Client: The target is a helix-hairpin-helix DNA-binding motif class 1 domain-containing protein from Colwellia.

Target sequence: MKFISLKALSRLLLASCLVFTSHFALAEAKIPYEESAKQQVINLNNSTLDQLVTLKGIGQKKAEAILAYREQVGAFKSVDDLIKVKGIGEKVLMANKSRLRI

Starting minibinder: SRRGFLLREFAQLRQQAGPEAARRYAEIERLLRRGADRRIFQRVYRLLEQMPPSGSVRYLLRTIARYIAAA

A model of the two together, with the target as the first chain:
């Protein structure tokens, strides 16, 4: 998981700024998802249940199923493995795929 | 492992908690680093019961109760 951790940190620190070039554009680059502050990128292997329930179509029961899956198998090997969790299908996976990483 | 799973879950809670809650989760993590026997899980359970209720806390209490029953 060595490079994945660095990538995650990079994304959070993304300074793809420019400018207002513009203080404003700089701030946006520093905060890659300002308009999605409540919808931060979620690590399937490193997230709390309280974070998981913020995903579209995932409430308490499905979030618990995700944690049960992690307990049983140790870790997700890809975001696509989410469909292996009871109650989560392709529709829910696709609705959240842009917010999910491992 | 049960201990490994719990350590990861509590580390995640600690990283997202305020200072006071983070200290409590760190204490739980220290207990889990000592072992994975029934007495350790019982102590973890008692400490976790004192945390503010949340979906995460309730799920982990149920999980730890299962571990205690199985130990």

Consultant: Every structure and binding outcome here is computed, and none is measured.

Client: What does Y59K+Y67H do in the binder's fourth helix?

Consultant: It is predicted to be severely damaging. Binder Y59 originally rests against target L49, E64 and L67, while binder Y67 lies against target E71 and hydrogen-bonds to it. The variant has no reliable docking position, and either substitution could be responsible. The starting design remains the baseline.

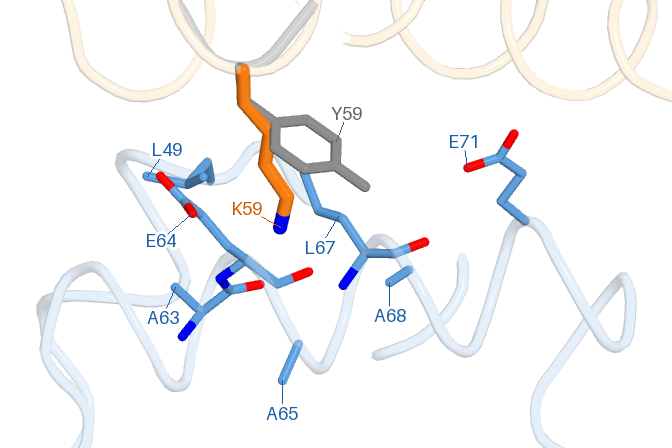
Y59K overlaid on the earlier pose near target L49, E64, L67 and E71, with the old side chain gray, the new one orange and target residues blue. Each close-up shows one of several predicted models, with close polar atoms joined by dashes; the description keeps to bonds found in a majority of the models.

Client: What about R66Y, in the same helix?

Consultant: Predicted affinity falls sharply, so it is dropped. Binder R66 forms a salt bridge with target E71, which neutral tyrosine cannot do. The modelled placement becomes uncertain, suggesting that this charge pair helps anchor the helix.

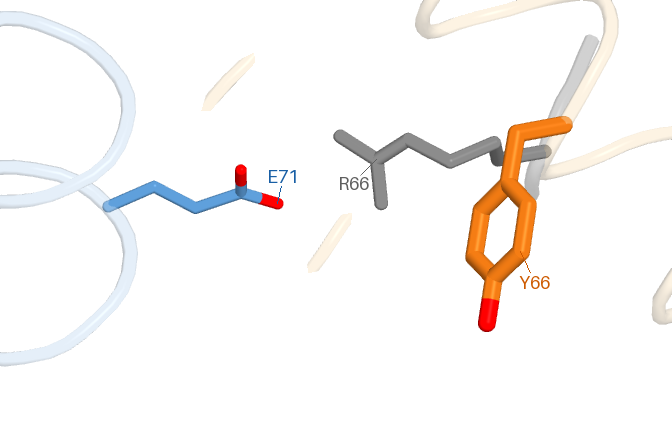
R66Y beside target E71.

Client: And Y59K alone?

Consultant: Predicted binding is greatly reduced, so this mutation does harm even without Y67H. No trustworthy pose emerges. A flexible, charged lysine probably cannot reproduce tyrosine's broad fit against target L49 and L67, even with acidic E64 nearby. The baseline stays.

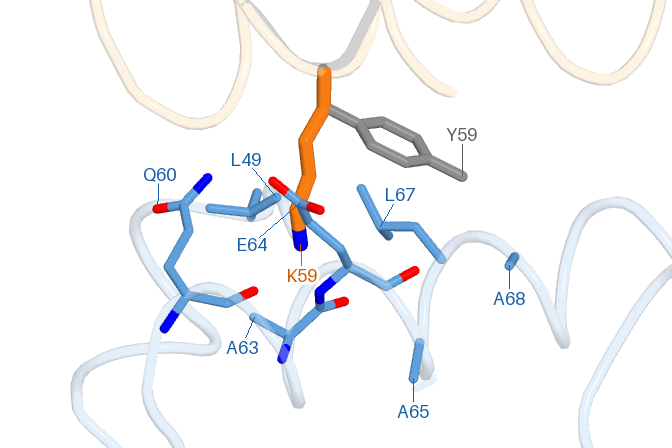
Y59K overlaid on the earlier pose near target L49, E64 and L67.

Client: How does E9D+Q12M fare in the first helix?

Consultant: The pair is predicted to be highly damaging and is discarded. Binder E9 makes a salt bridge with target R70, and binder Q12 hydrogen-bonds to target N46, R70 and the N45 backbone. Aspartate has less reach and methionine lacks the amide, but with the docking unresolved, neither can be singled out.

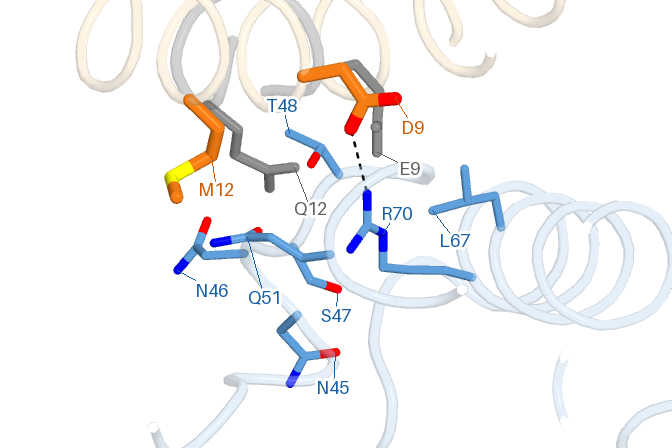
E9D+Q12M near target N45, N46, S47 and R70.

Client: What comes of L31E+F41Y, in the second and third helices?

Consultant: Predicted affinity rises, and this becomes the baseline. Neither position touches the target consistently, before or after, and binder G55 even loses its backbone hydrogen bond to target D50. The contacts do not explain the gain, though an effect on the binder's own fold is possible.

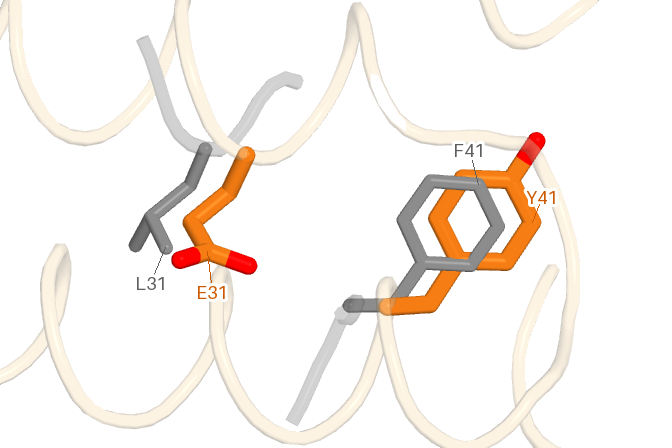
L31E+F41Y, with no target residue close enough to draw.

Client: What happens with G55K+R62Y?

Consultant: Predicted binding is much reduced, and the baseline holds. Binder G55 only grazes target L49, D50 and Q60, while binder R62 forms a salt bridge with target E64. Tyrosine removes that charge pair, and lysine may crowd the space glycine leaves. Either could explain why no dependable pose is found.

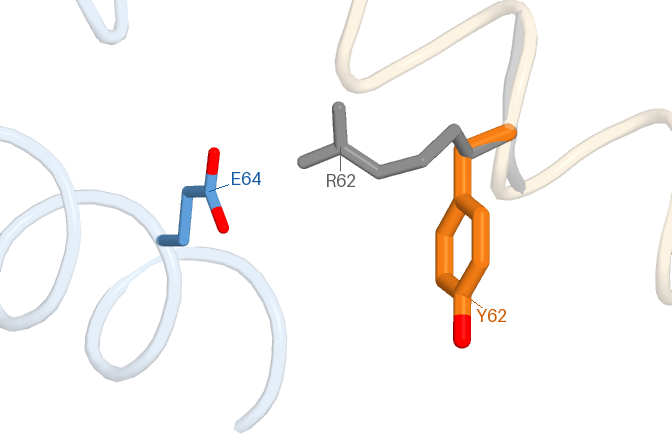
R62Y overlaid on the earlier pose beside target E64.

Client: And E9S+Q16I?

Consultant: It is predicted to be tolerated, with no clear gain, so it is not kept. Binder S9 gives up the salt bridge to target R70, and I16 swaps a hydrogen bond with target Q51 for faint contact with T48 and Q51. Binder Y59 also loses a hydrogen bond to the target A68 backbone. New backbone bonds from binder G55 and S56 to target D50 may compensate.

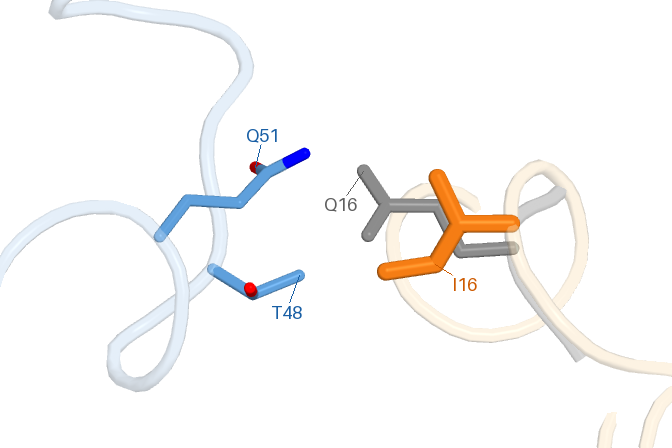
Q16I near target T48 and Q51.

Client: Where does R8K+Y59H land?

Consultant: Predicted affinity falls steeply, with no convincing pose, and the pair is dropped. Binder R8 merely brushes target G74, whereas Y59 covers target L49, E64 and L67 and bonds to the A68 backbone. The smaller, more polar histidine is the likelier cause, although this variant does not isolate it.

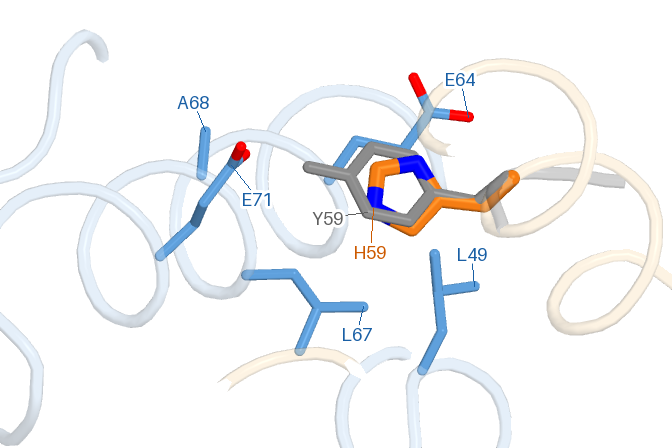
Y59H overlaid on the earlier pose near target L49, E64, L67 and A68.

Client: What does Y59F do?

Consultant: Predicted binding is essentially unchanged. Phenylalanine retains the contacts with target L49, E64 and L67 and loses the hydrogen bond to A68. In this baseline, the ring appears to matter more than the hydroxyl. The binder keeps Y59.

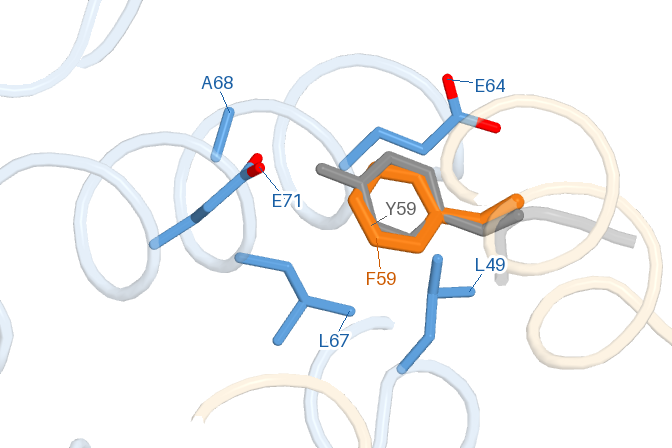
Y59F near target L49, E64, L67 and A68.

Client: How about L7R, in the first helix?

Consultant: It is predicted to be tolerated but brings no benefit, so the baseline stands. Neither leucine nor arginine here makes lasting contact with the target, which probably leaves the added charge little to act on.

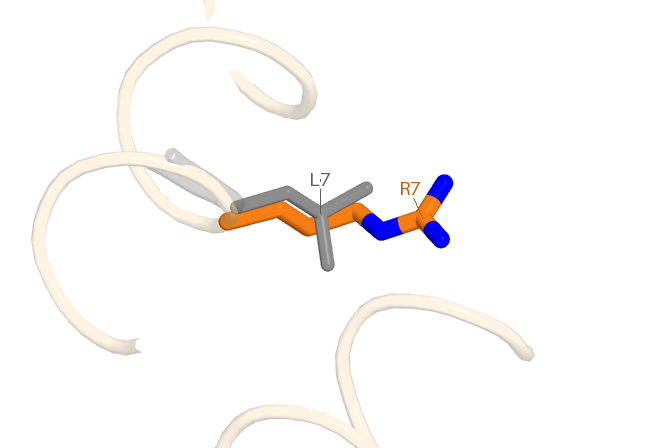
L7R, with no target residue close enough to draw.

Client: And L13Y?

Consultant: Predicted binding is strongly reduced, so it is set aside. Like leucine, binder Y13 rests on target T48, and it adds a hydrogen bond to the target L49 backbone. However, binder Q12, Q16 and Y59 lose their bonds to target R70, Q51 and A68, respectively. In this background, the larger ring may unsettle the surrounding interface.

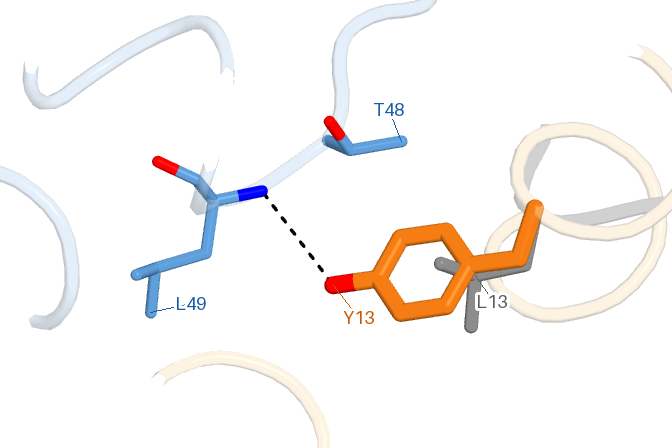
L13Y near target T48 and L49.

Client: What is the result of Q12F+Q16E?

Consultant: Predicted affinity stays about level, and the pair is not adopted. Binder F12 replaces glutamine's hydrogen bonds with surface contact along target N45, N46 and S47, while E16 still bonds to target Q51. Binder E9 gains contact with target L67, and G55 regains its bond to target D50. Close packing may be able to substitute for polar bonding at position 12.

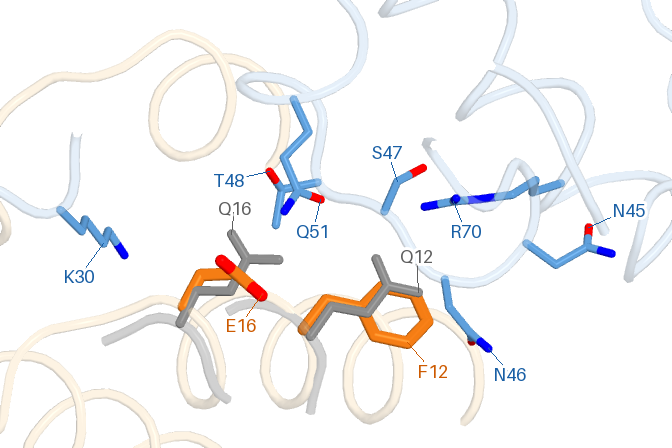
Q12F+Q16E near target N45, N46, S47, Q51 and R70.

Client: What about E49Q+R62K, in the third and fourth helices?

Consultant: This is predicted to be advantageous and becomes the baseline. Binder position 49 stays clear of the target, K62 preserves the salt bridge with target E64, and binder G55 recovers its backbone bond to target D50. Removing a negative charge may suit this acidic site, or lysine may fit better, but the effects cannot be separated.

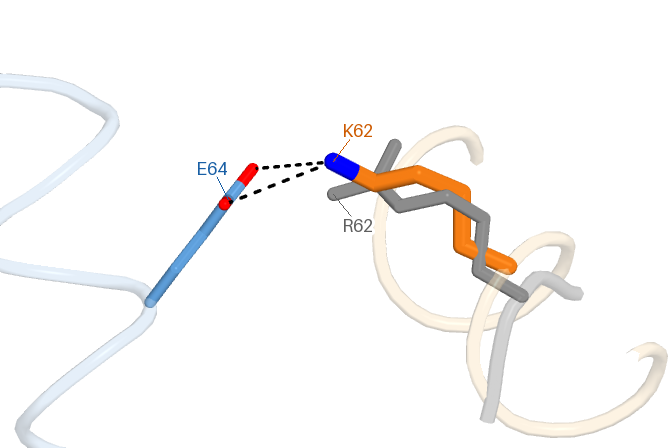
R62K beside target E64.

Client: What does L13Y do on this baseline?

Consultant: Predicted binding is improved, and the mutation is carried forward. Binder Y13 again meets target T48 and bonds to the L49 backbone, but now binder Q16 gains contact with T48 and the earlier losses do not recur. There are other costs: binder G55 and S56 lose bonds to target D50 and L49, respectively, and binder Y67 sits less closely against target E71. Only E49Q+R62K distinguishes the backgrounds, so that pair apparently changes how the ring is accommodated.

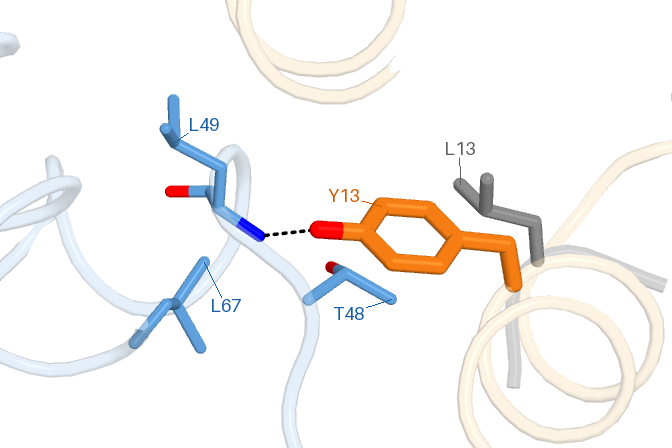
L13Y near target T48, L49 and L67.

Client: How does G55Y+K62D turn out?

Consultant: It is predicted to be very damaging and is discarded. Binder G55 now makes a backbone hydrogen bond to target Q60, where a bulky ring might interfere. Aspartate at 62 replaces the salt bridge to target E64 with potential repulsion. The pose is too uncertain to apportion blame.

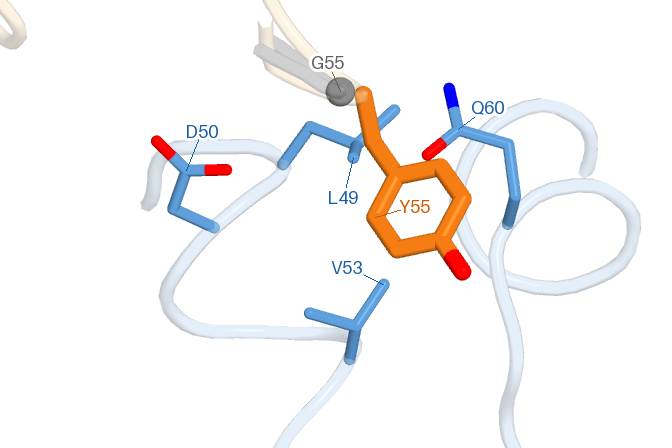
G55Y overlaid on the earlier pose near target L49, D50, V53 and Q60.

Client: And Y59F on the present baseline?

Consultant: Predicted affinity falls a long way, so Y59 stays. The ring still meets target L49, E64 and L67, and binder Y67 regains close contact with target E71. Yet binder Y13 loses its bond to target L49, while binder Q16 and R58 pull away from target T48 and Q60. The hydroxyl has no evident target partner in this baseline, so its influence may be indirect. Tolerance in one background need not transfer to another.

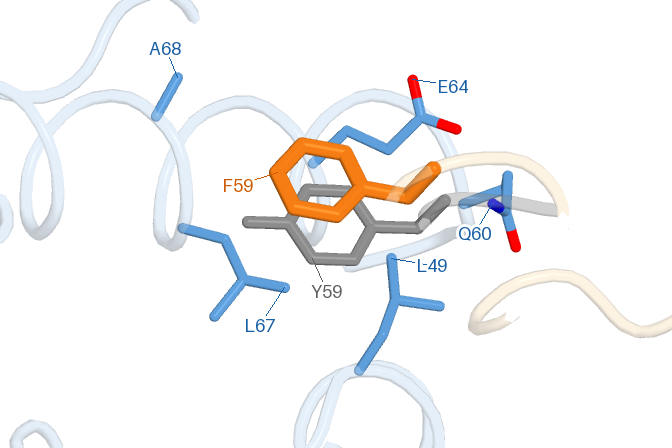
Y59F near target L49, Q60, E64, L67 and A68.

Client: What does Q12I do?

Consultant: Predicted affinity rises, making this the baseline. Binder Q12 hydrogen-bonds to target R70 and the N45 backbone and touches N46. Isoleucine gives up those bonds and nestles against N46 and S47. Exposed hydrogen bonds compete with water, so a snug nonpolar contact may be worth more here.

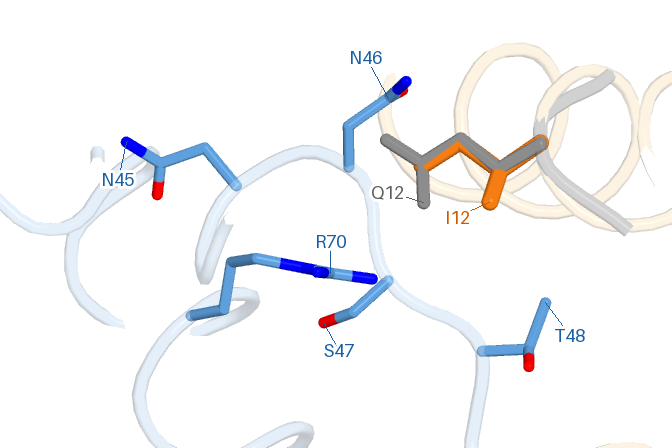
Q12I near target N45, N46, S47 and R70.

Client: And S56D, near the start of the fourth helix?

Consultant: Predicted binding is sharply reduced, and the baseline is retained. Binder S56 hydrogen-bonds to both the side chain and backbone of target D50. Aspartate still reaches the target backbone at L49 and D50, but puts a negative charge beside D50's own. Repulsion probably shifts the interface, as binder I12, Y13 and G55 lose contacts with target S47, L49 and Q60, respectively.

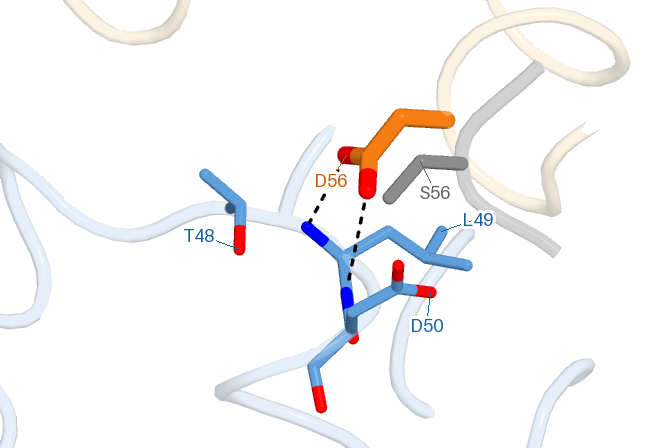
S56D near target T48, L49 and D50.

Client: What about F5H+K62Q?

Consultant: The pair is predicted to be strongly damaging and is not kept. Binder H5 lies against target E71 as phenylalanine does, but Q62 only skims target E64, and the salt bridge is gone. The missing charge is the more obvious explanation, though histidine may contribute.

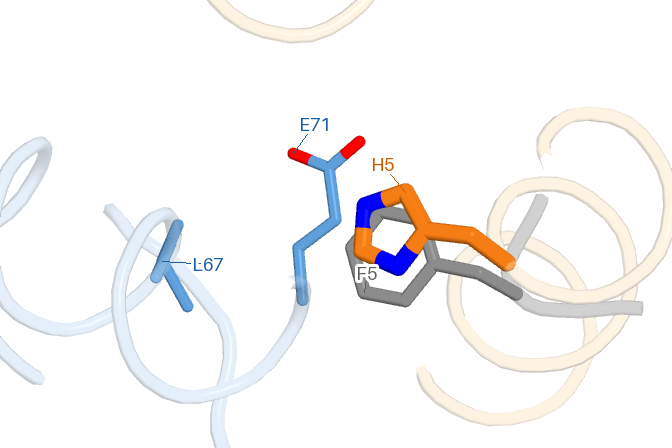
F5H near target L67 and E71.

Client: Which design is best overall?

Consultant: The one carrying Q12I+L13Y+L31E+F41Y+E49Q+R62K. Its predicted binding is greatly improved over the start, and its interface is modelled with confidence.

Final sequence: SRRGFLLREFAIYRQQAGPEAARRYAEIERELRRGADRRIYQRVYRLLQQMPPSGSVRYLLKTIARYIAAA

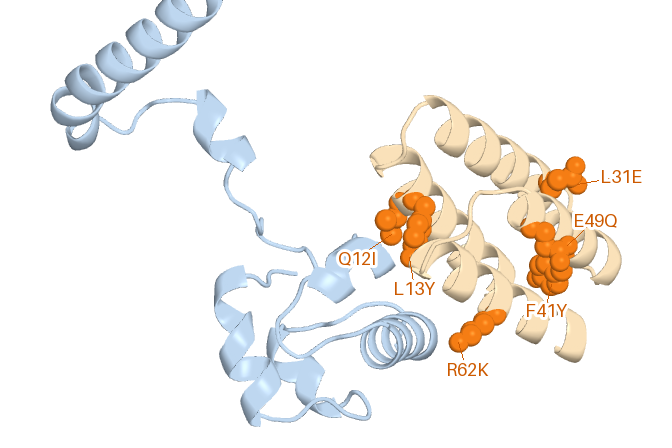
The final complex, with the target pale blue, the binder pale orange and side chains that differ from the start as orange spheres.

Client: What does this target want from a binder?

Consultant: The predictions favor an interface carried by the first and fourth helices. On the fourth, they favor tyrosine at 59 over target L49 and L67, with positive residues at 62 and 66 facing target E64 and E71. Small, neutral S56 suits target D50. Binder G55 and R58 meet target Q60, and binder F5 and Y67 meet target E71, though their individual contributions are not isolated.

On the first helix, the predictions favor nonpolar isoleucine at 12 against target N46 and S47. Tyrosine at 13 suits target T48 and the L49 backbone, but helps only with E49Q+R62K present. Binder E9 and Q16 supply polar partners for target R70 and Q51 and appear more replaceable.

The predictions argue against an acid at 56, a lysine at 59 or a tyrosine at 66, and even phenylalanine at 59 is risky. Every variant that removes the positive charge at 62 or enlarges G55 also fares badly, although each carries another mutation.